# Mutating a nanobody against a Cellulomonas DUF1905 protein

The target, a DUF1905 domain-containing protein from Cellulomonas: MRYSTTILATGGTTTGIPVPEEVLTALGAGGRPKVVVTIGTFVYRTSVGHRGGLALLPLSAERRAASGLAAGDDIEVELELDGPI

The starting binder, a nanobody: QVQLVESGGGLVQAGGSLRLSCAASGFTYSPSAMYWYRQAPGKEREWVAAIIPSIGYTRYADSVKGRFTISRDNAKNTVYLQMNSLKPEDTAVYYCNVLAREGRDTYGDYWGQGTQVTVSA

Computed backbone of the complex, before any changes:
């Protein structure tokens, strides 16, 4: 699944990347799937979380430092279910 | 200095409408998302609606879906909550909430002082 979005502040030193309802439904793995996230050349794994009625991919300060991403950035996200362990 | 100022609350009869406004100012970086919450007496604050204007995305709590509409005026940094078909259960203090970037890795959690909405039977 590929979609365009923006990185949101989620509090303190944390950020999140929205997962629109239509994208979450298309993944077909419930409301909190484990996923592989690709943004350009940056790739990481996480579980979809929820805050303020929004499904969000956590993006830690460490991952922001490694990638150069920040809240307010417009990005294109590729999202895939994280398969077997 | 960051400020959020809510307005538009008041007393209205059941079935009526109100439009709440939240004027946001003093941000270094424009907020990417804005939220409405509400808190009725003796209850926990609950989420009502969210908007991410850059991607045209809105979400609503089930209890208000179809009756409330969140929108934003990009030119004024103002978020609105149009509340139609109001019920006594909608009686609460309504809060505007913004989570915004202040610096590279610093983010603020900002709340307005709230505006009272009272819906009489």
């Amino acid at each position: 699944m590929r979609y365009s979005t923006t990185i949101l502040a989620t509090g303190g030193t944390t950020t999140g990347i929205p997962v629109p309802e239509e994208v979450l439904t298309a993944l077909g793995a419930g409301g909190r799937p484990k996923v592989v996230v690709t943004i350009g050349t940056f790739v990481y794994r996480t579980s979809v979380g929820h805050r303020g009625g929004l499904a969000l991919l956590p993006l830690s300060a460490e991952r922001r430092a490694a990638s150069g991403l920040a809240a307010g950035d417009d990005i294109e996200v590729e999202l895939e279910l994280d398969g077997p362990i | 200095q960051v400020q959020l100022v809510e307005s538009g609350g008041g007393l209205v009869q059941a079935g009526g409408s109100l439009r709440l406004s939240c004027a946001a100012s003093g941000f270094t970086y424009s907020p990417s998302a804005m939220y409405w919450y509400r808190q009725a007496p003796g209850k926990e604050r609950e989420w009502v609606a969210a908007i991410i204007p850059s991607i045209g995305y809105t979400r609503y709590a089930d209890s208000v879906k179809g009756r409330f509409t969140i929108s934003r005026d990009n030119a004024k940094n103002t978020v609105y909550l149009q509340m139609n078909s109001l019920k006594p259960e909608d009686t609460a203090v309504y809060y505007c909430n913004v989570l915004a970037r202040e610096g590279r890795d610093t983010y603020g959690d900002y709340w307005g002082q709230g505006t009272q909405v009272t819906v009489s039977a």

The site includes the target's strand from Thr5 to Gly11, the turn at Gly12 and Thr13, the stretch from Pro18 to Glu21, and Gly52 to Leu54. The binder meets it with all three CDR loops and framework Trp47. Numbering is sequential along each chain rather than by an antibody scheme.

Every structure and binding effect here comes from computation, not measurement. Each mutant is built on the incumbent, the best design so far, and its mutations are carried forward only if it takes that place.

## 1. I55Q, Y57I, Y107K

Binder Ile55 touches target Thr5. Binder Tyr57 rests on target Pro20 and Leu54 and hydrogen-bonds to the Glu21 backbone, while binder Tyr107 lies along the target's Gly12 turn, near Arg64. What happens when all three change?

Predicted affinity falls sharply, and no reliable binding mode emerges. Losing both rings probably costs packing, and lysine may be repelled by target Arg64.

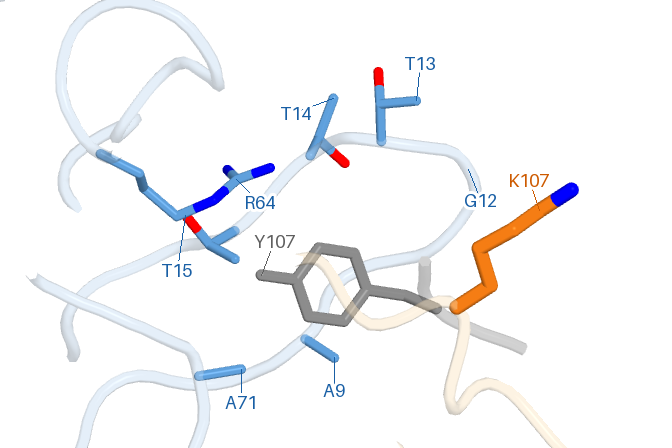
Y107K near target Gly12, Thr13 and Arg64, with the old side chain gray, the new one orange and target residues blue. Throughout, dashed lines are the polar contacts of just the one model drawn; the description keeps to bonds found in a majority of the models.

## 2. A50F, I52M, Y57G

Binder Ala50, Ile52 and Tyr57 all meet target Leu54, and Ile52 also reaches target Leu8 and Pro18. How does this CDR2 cluster respond?

The mutant suffers a large fall in predicted affinity and cannot be placed with confidence. Phenylalanine may crowd the space that alanine fills, while glycine leaves nothing to cover target Pro20.

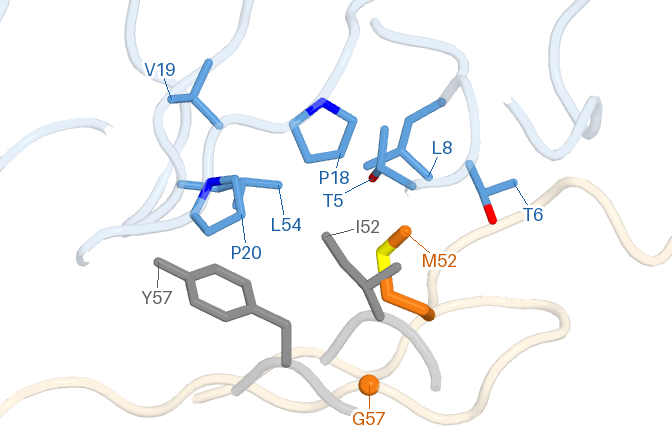
I52M and Y57G beside target Leu8, Pro18, Pro20 and Leu54.

## 3. Y57F, Y107H

The binder's Tyr57 bonds to the target's Glu21 backbone, and its Tyr107 contacts target Ala9, Gly12 to Thr15, Arg64 and Ala71. What do other aromatic rings do here?

Predicted affinity falls, and the pose is uncertain. Phenylalanine lacks the hydroxyl that presumably makes the Glu21 bond, and histidine is smaller and more polar than tyrosine. Either could matter.

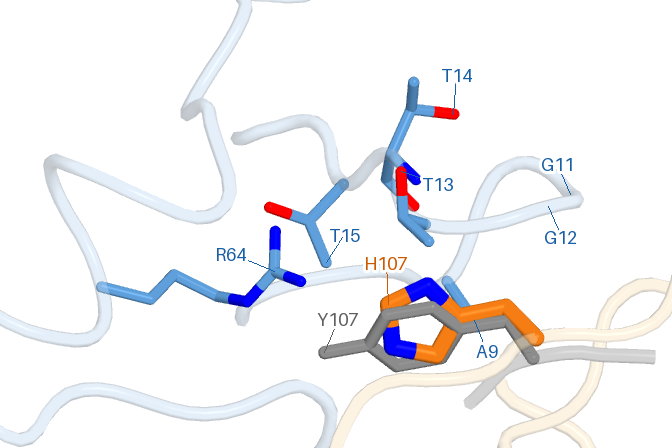
Y107H among target Ala9, Gly12, Thr15 and Arg64.

## 4. I52L, S54G, L99I

Binder Ile52 sits against target Leu8, Pro18 and Leu54, and binder Ser54 grazes target Thr6 and Asp74. In CDR3, Leu99 touches target Ala9, Thr10 and Arg51. What follows from two isomer swaps and a glycine?

The result is lower predicted affinity, with no dependable pose. Leucine branches differently and may fit position 52 less well, or glycine may loosen CDR2.

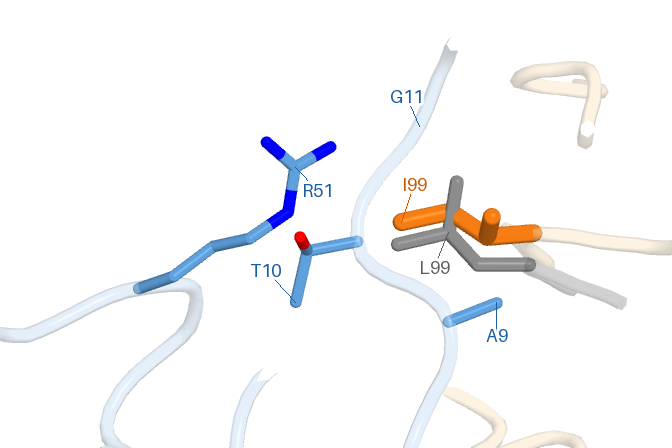
L99I next to target Ala9, Thr10 and Arg51.

## 5. R59S, L99I

Binder Arg59 forms a salt bridge with target Glu21, bonds to the Gly53 backbone and leans on Leu54. Binder Leu99 meets target Ala9, Thr10 and Arg51. How does this pair of mutations fare?

Predicted affinity rises, and the mutant becomes the incumbent. Ile99 keeps leucine's partners, while Ser59 only brushes target Gly53 and Leu54. Binder Lys65 takes over the Glu21 salt bridge, and binder Ser32 and Ile55 gain contact with target Leu8 and Thr6, respectively. These shifts may offset the lost arginine, though neither mutation can be credited alone.

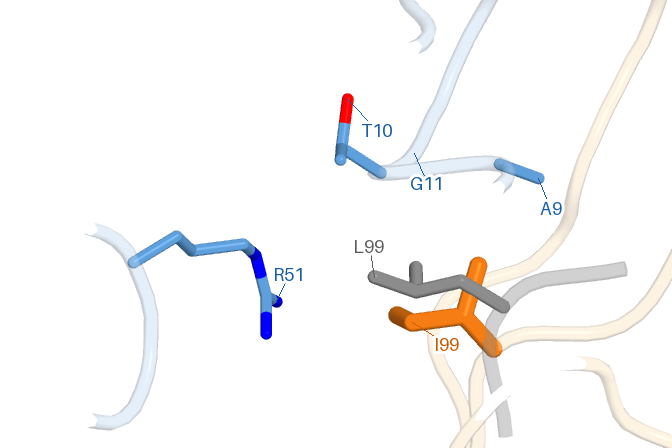
L99I with target Ala9, Thr10, Gly11 and Arg51.

## 6. S32P, Y35F, I55V

In the binder's CDR1, Ser32 touches target Leu8, and Tyr35 covers target Gly52 and Leu54. Binder Ile55 meets target Thr5 and Thr6. Which way does the prediction move?

Predicted affinity falls. Pro32 still touches Leu8, but Phe35 loses Gly52 and Val55 loses Thr6. Binder Ile52 and Tyr107 also lose target Leu54 and Gly11, respectively. The thinner packing seems to outweigh a new hydrogen bond from binder Ser54 to target Thr6.

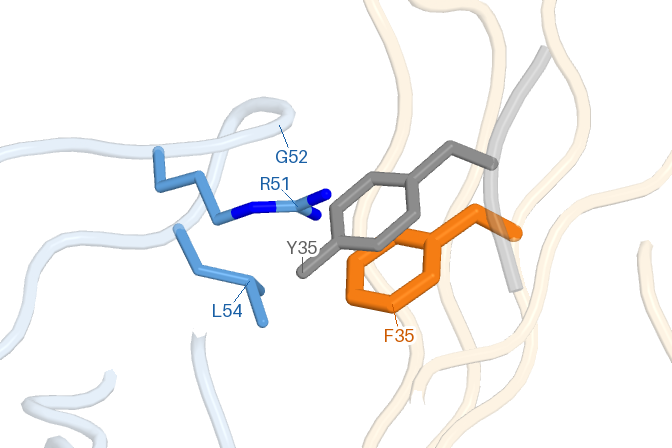
Y35F beside target Arg51, Gly52 and Leu54.

## 7. Y35K, D109P

Binder Tyr35 lies on target Gly52 and Leu54, and binder Asp109 pairs with target Arg51. What is the effect of moving a charge in and another out?

A steep fall in predicted affinity follows, and the complex has no trustworthy arrangement. Lysine probably suits the nonpolar Leu54 poorly and brings positive charge near Arg51 just as that residue loses its partner.

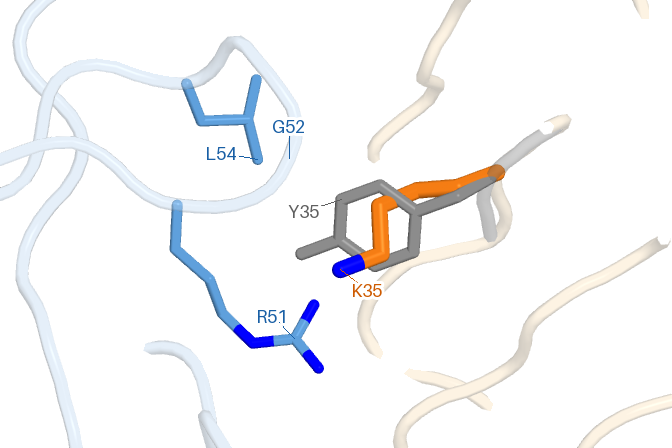
Y35K, laid onto the earlier design's pose, near target Arg51, Gly52 and Leu54.

## 8. S54N, Y57F, T106D

Binder Ser54 and Thr106 lightly touch target Thr6 and Gly12, respectively. Binder Tyr57 spans target Pro20, Glu21 and Leu54. How does this combination compare?

Predicted affinity falls far below the incumbent's, leaving the pose unresolved. Y57F is shared with mutant 3, which hints that the hydroxyl matters, although the other mutations may add to the loss.

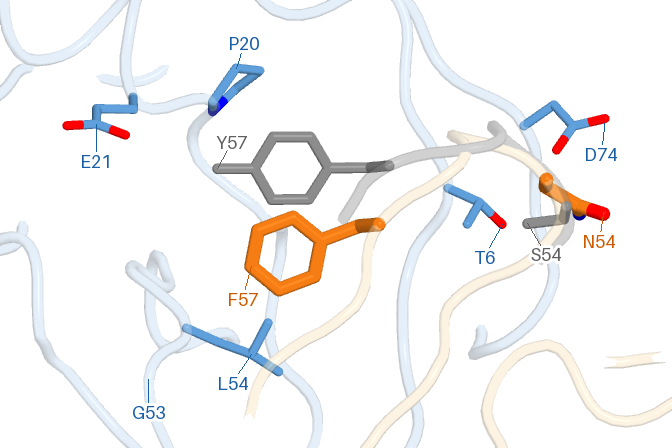
Y57F and S54N near target Thr6, Pro20, Glu21 and Leu54.

## 9. I55L, I99L

The binder's Ile55 rests on target Thr5 and Thr6, and its Ile99 on target Ala9, Thr10 and Arg51. What happens when both become leucine?

Predicted affinity falls a long way, and no convincing pose is found. The chemistry hardly changes, so shape is the likelier cause. Leu99 is compatible with the starting pose, so the trouble may lie at position 55, or in pairing Leu99 with Ser59.

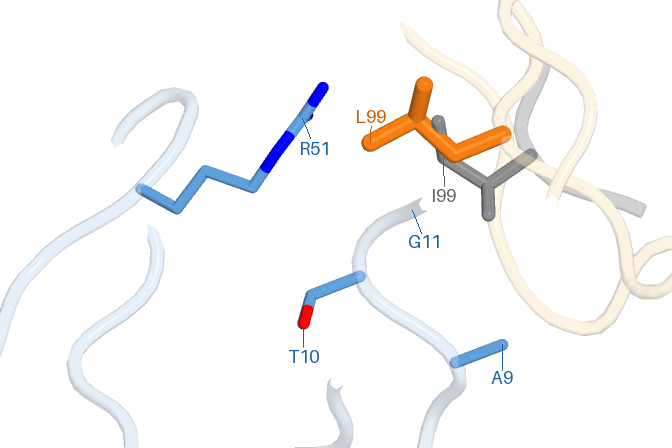
I99L, laid onto the earlier design's pose, beside target Ala9, Thr10 and Arg51.

## 10. S32W, Y35E

Binder Ser32 contacts target Leu8, and binder Tyr35 contacts target Gly52 and Leu54. What do a large ring and an acid do in CDR1?

They bring a large fall in predicted affinity, with the binder's placement in doubt. Tryptophan may be too bulky beside Leu8. Glutamate, despite nearby target Arg51, probably cannot replace a ring against Leu54.

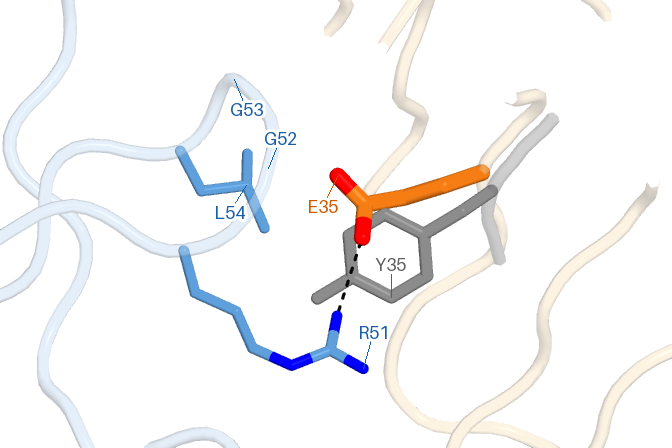
Y35E near target Arg51, Gly52, Gly53 and Leu54.

## 11. I99L, D105A, Y107F

Binder Ile99 meets target Ala9, Thr10 and Arg51, and binder Asp105 now just skims target Gly12 and Thr13. Binder Tyr107 touches target Ala9, Gly11 and Ala71 and shares a backbone hydrogen bond with Gly12. How does this CDR3 perform?

Predicted affinity falls steeply, without a reliable pose. Phenylalanine could keep a backbone bond, so the loss may involve the missing hydroxyl, the missing acid or the return of Leu99, as in mutant 9.

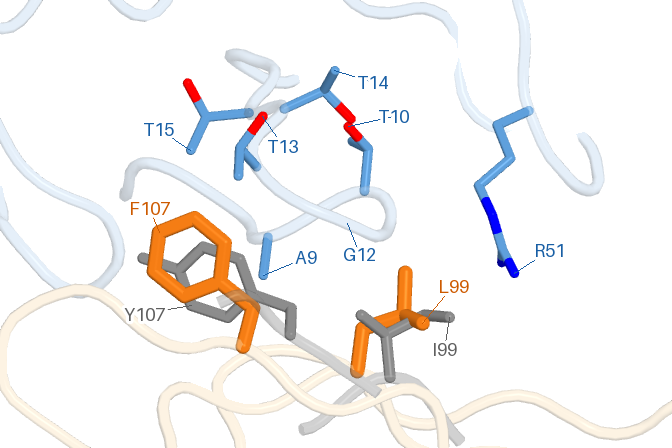
Y107F and I99L along target Ala9, Thr10, Gly12 and Arg51.

## 12. Y35N, Y57Q, T106D

The binder's Tyr35 and Tyr57 both touch target Leu54, with Tyr57 also reaching target Pro20 and Glu21. Binder Thr106 grazes target Gly12. What comes of polar side chains at all three?

The fall in predicted affinity is large, and the binding mode is unclear. Amides can make hydrogen bonds, but they probably lack the broad surface needed to cover Leu54 and Pro20.

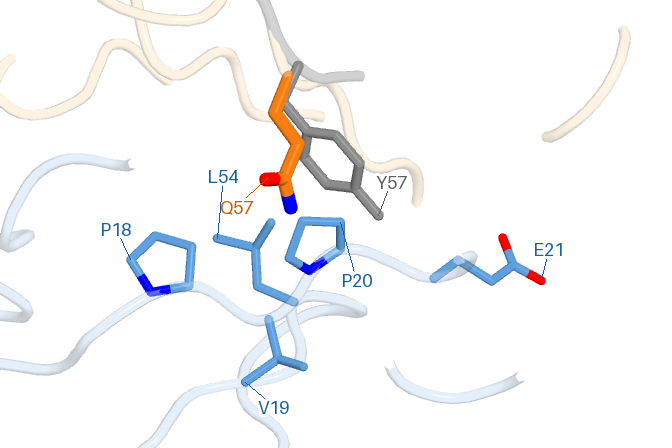
Y57Q beside target Pro20, Glu21 and Leu54.

## 13. A50E, I55F, D105E

Binder Ala50 touches target Leu54, binder Ile55 lies on target Thr5 and Thr6, and binder Asp105 brushes target Gly12 and Thr13. What if each side chain grows?

Predicted affinity falls heavily, and no pose can be trusted. Glutamate may bury a charge against Leu54. Together with mutant 2, this suggests little spare room at binder position 50.

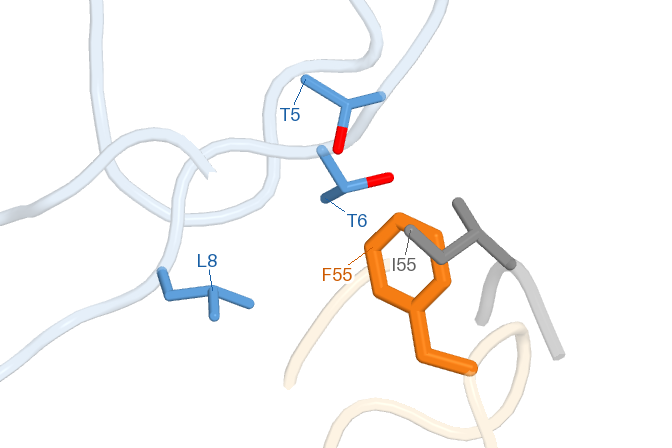
I55F near target Thr5, Thr6 and Leu8.

## 14. I52N, D105S

Binder Ile52 nestles among target Leu8, Pro18 and Leu54, whereas binder Asp105 has only light contact with target Gly12 and Thr13. How do two small polar residues fare?

Predicted affinity again falls sharply, with no settled pose. Asparagine is the likelier cause, since its amide would face a nonpolar patch with few hydrogen-bond partners.

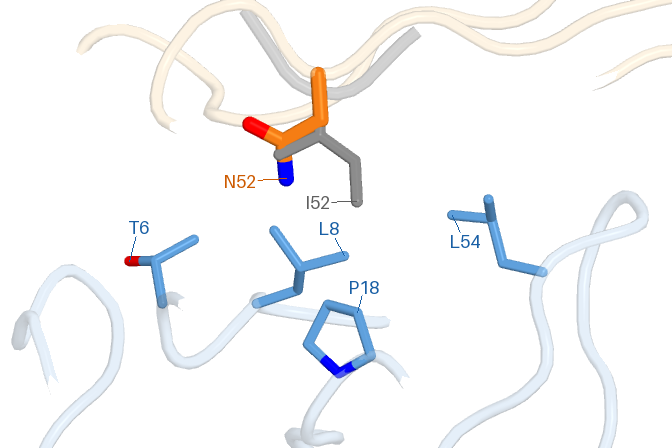
I52N, laid onto the earlier design's pose, among target Leu8, Pro18 and Leu54.

## 15. Y57I, S59R, D109Y

Binder Tyr57 engages target Pro20, Glu21 and Leu54, and binder Ser59 skims target Gly53 and Leu54. Binder Asp109 pairs with target Arg51. What happens when arginine returns alongside the other two mutations?

The mutant falls well short in predicted affinity and has no credible pose. Arg59 fits the starting interface, so losing Tyr57 or adding bulk at position 109 is more suspect.

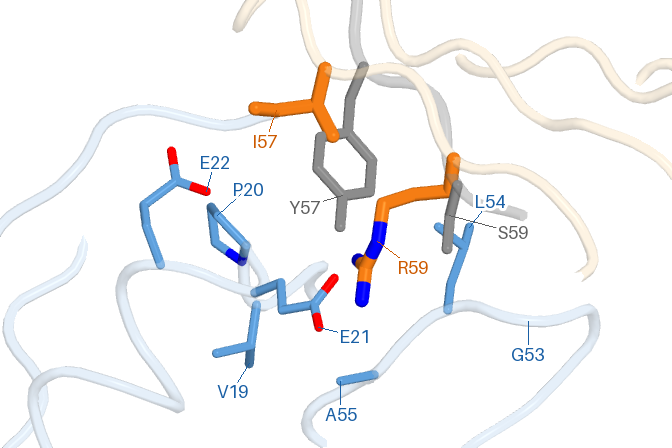
S59R and Y57I near target Pro20, Glu21, Gly53 and Leu54.

## 16. S32E, S59R, I99V

Binder Ser32 touches target Leu8, binder Ser59 grazes target Gly53 and Leu54, and binder Ile99 meets target Ala9, Thr10 and Arg51. Where does this set leave the design?

Predicted affinity rises, making this the new incumbent. Glu32 keeps Leu8, reaches target Ala71 and Gly72, and hydrogen-bonds to the backbones of target Ala9 and Gly72. Arg59 regains its original contacts, displacing binder Lys65 as Glu21's partner. Val99 gives up Arg51, and binder Ile55 loses target Thr6. The added polar bonds plausibly outweigh the lost packing, though no mutation is tested alone.

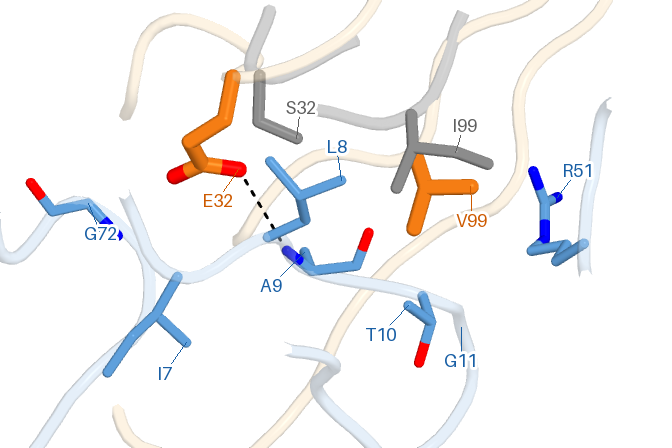
S32E and I99V along target Leu8, Ala9, Thr10 and Gly72.

## 17. P53L, R104P, D109P

Binder Pro53 and Arg104 make no lasting contact with the target, while binder Asp109 forms a salt bridge with target Arg51. What is the effect of removing one proline and adding two?

Predicted affinity rises, and this mutant takes over as incumbent. None of the new residues holds a contact, so the salt bridge is gone. Binder Ile52, Ile55 and Tyr107 also lose target Leu54, Thr5 and Thr13, respectively. The contacts do not explain the gain, but the prolines may stiffen CDR3 in a useful shape.

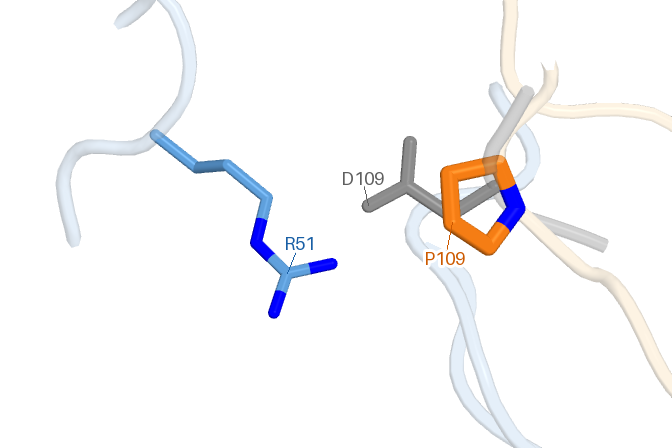
D109P beside target Arg51.

## What this target wants

The best design overall is mutant 17: QVQLVESGGGLVQAGGSLRLSCAASGFTYSPEAMYWYRQAPGKEREWVAAIILSIGYTRYADSVKGRFTISRDNAKNTVYLQMNSLKPEDTAVYYCNVVAREGPDTYGPYWGQGTQVTVSA

It differs from the start by S32E, P53L, L99V, R104P and D109P. Its predicted affinity is far higher, though the modelled interface is only moderately certain.

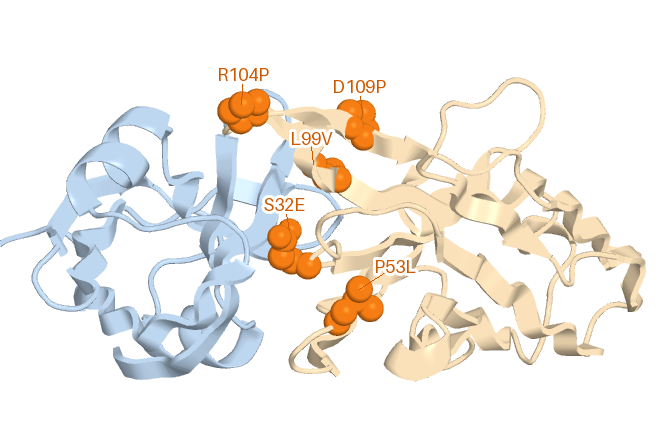
The whole final complex, with the target pale blue, the binder pale orange and side chains that differ from the start as orange spheres.

The predictions favor nonpolar cover for target Leu8, Pro18, Pro20 and Leu54, supplied by binder Ala33, Tyr35, Ala50, Ile52 and Tyr57. Binder Trp47 holds the target's Gly52 loop, and Tyr107 follows its Gly12 turn. Binder position 99 appears to suit a beta-branched side chain, valine or isoleucine, against target Ala9 and Thr10.

Around this core, they favor polar partners. Binder Glu32 bonds to the target's Ala9 backbone and binder Ser54 to target Thr6, while binder Arg59 and Asp105 pair with target Glu21 and Arg64, respectively. A salt bridge to target Arg51 appears dispensable, and CDR3 accepts proline at 104 and 109.

Because mutations come in groups, the cautions are inferences. The predictions disfavor replacing binder Tyr35, Tyr57 or Tyr107, even with phenylalanine, and swapping out Ile52, Ile55 or Asp105. They also argue against enlarging Ala50 or pressing charged side chains onto the target's Leu54.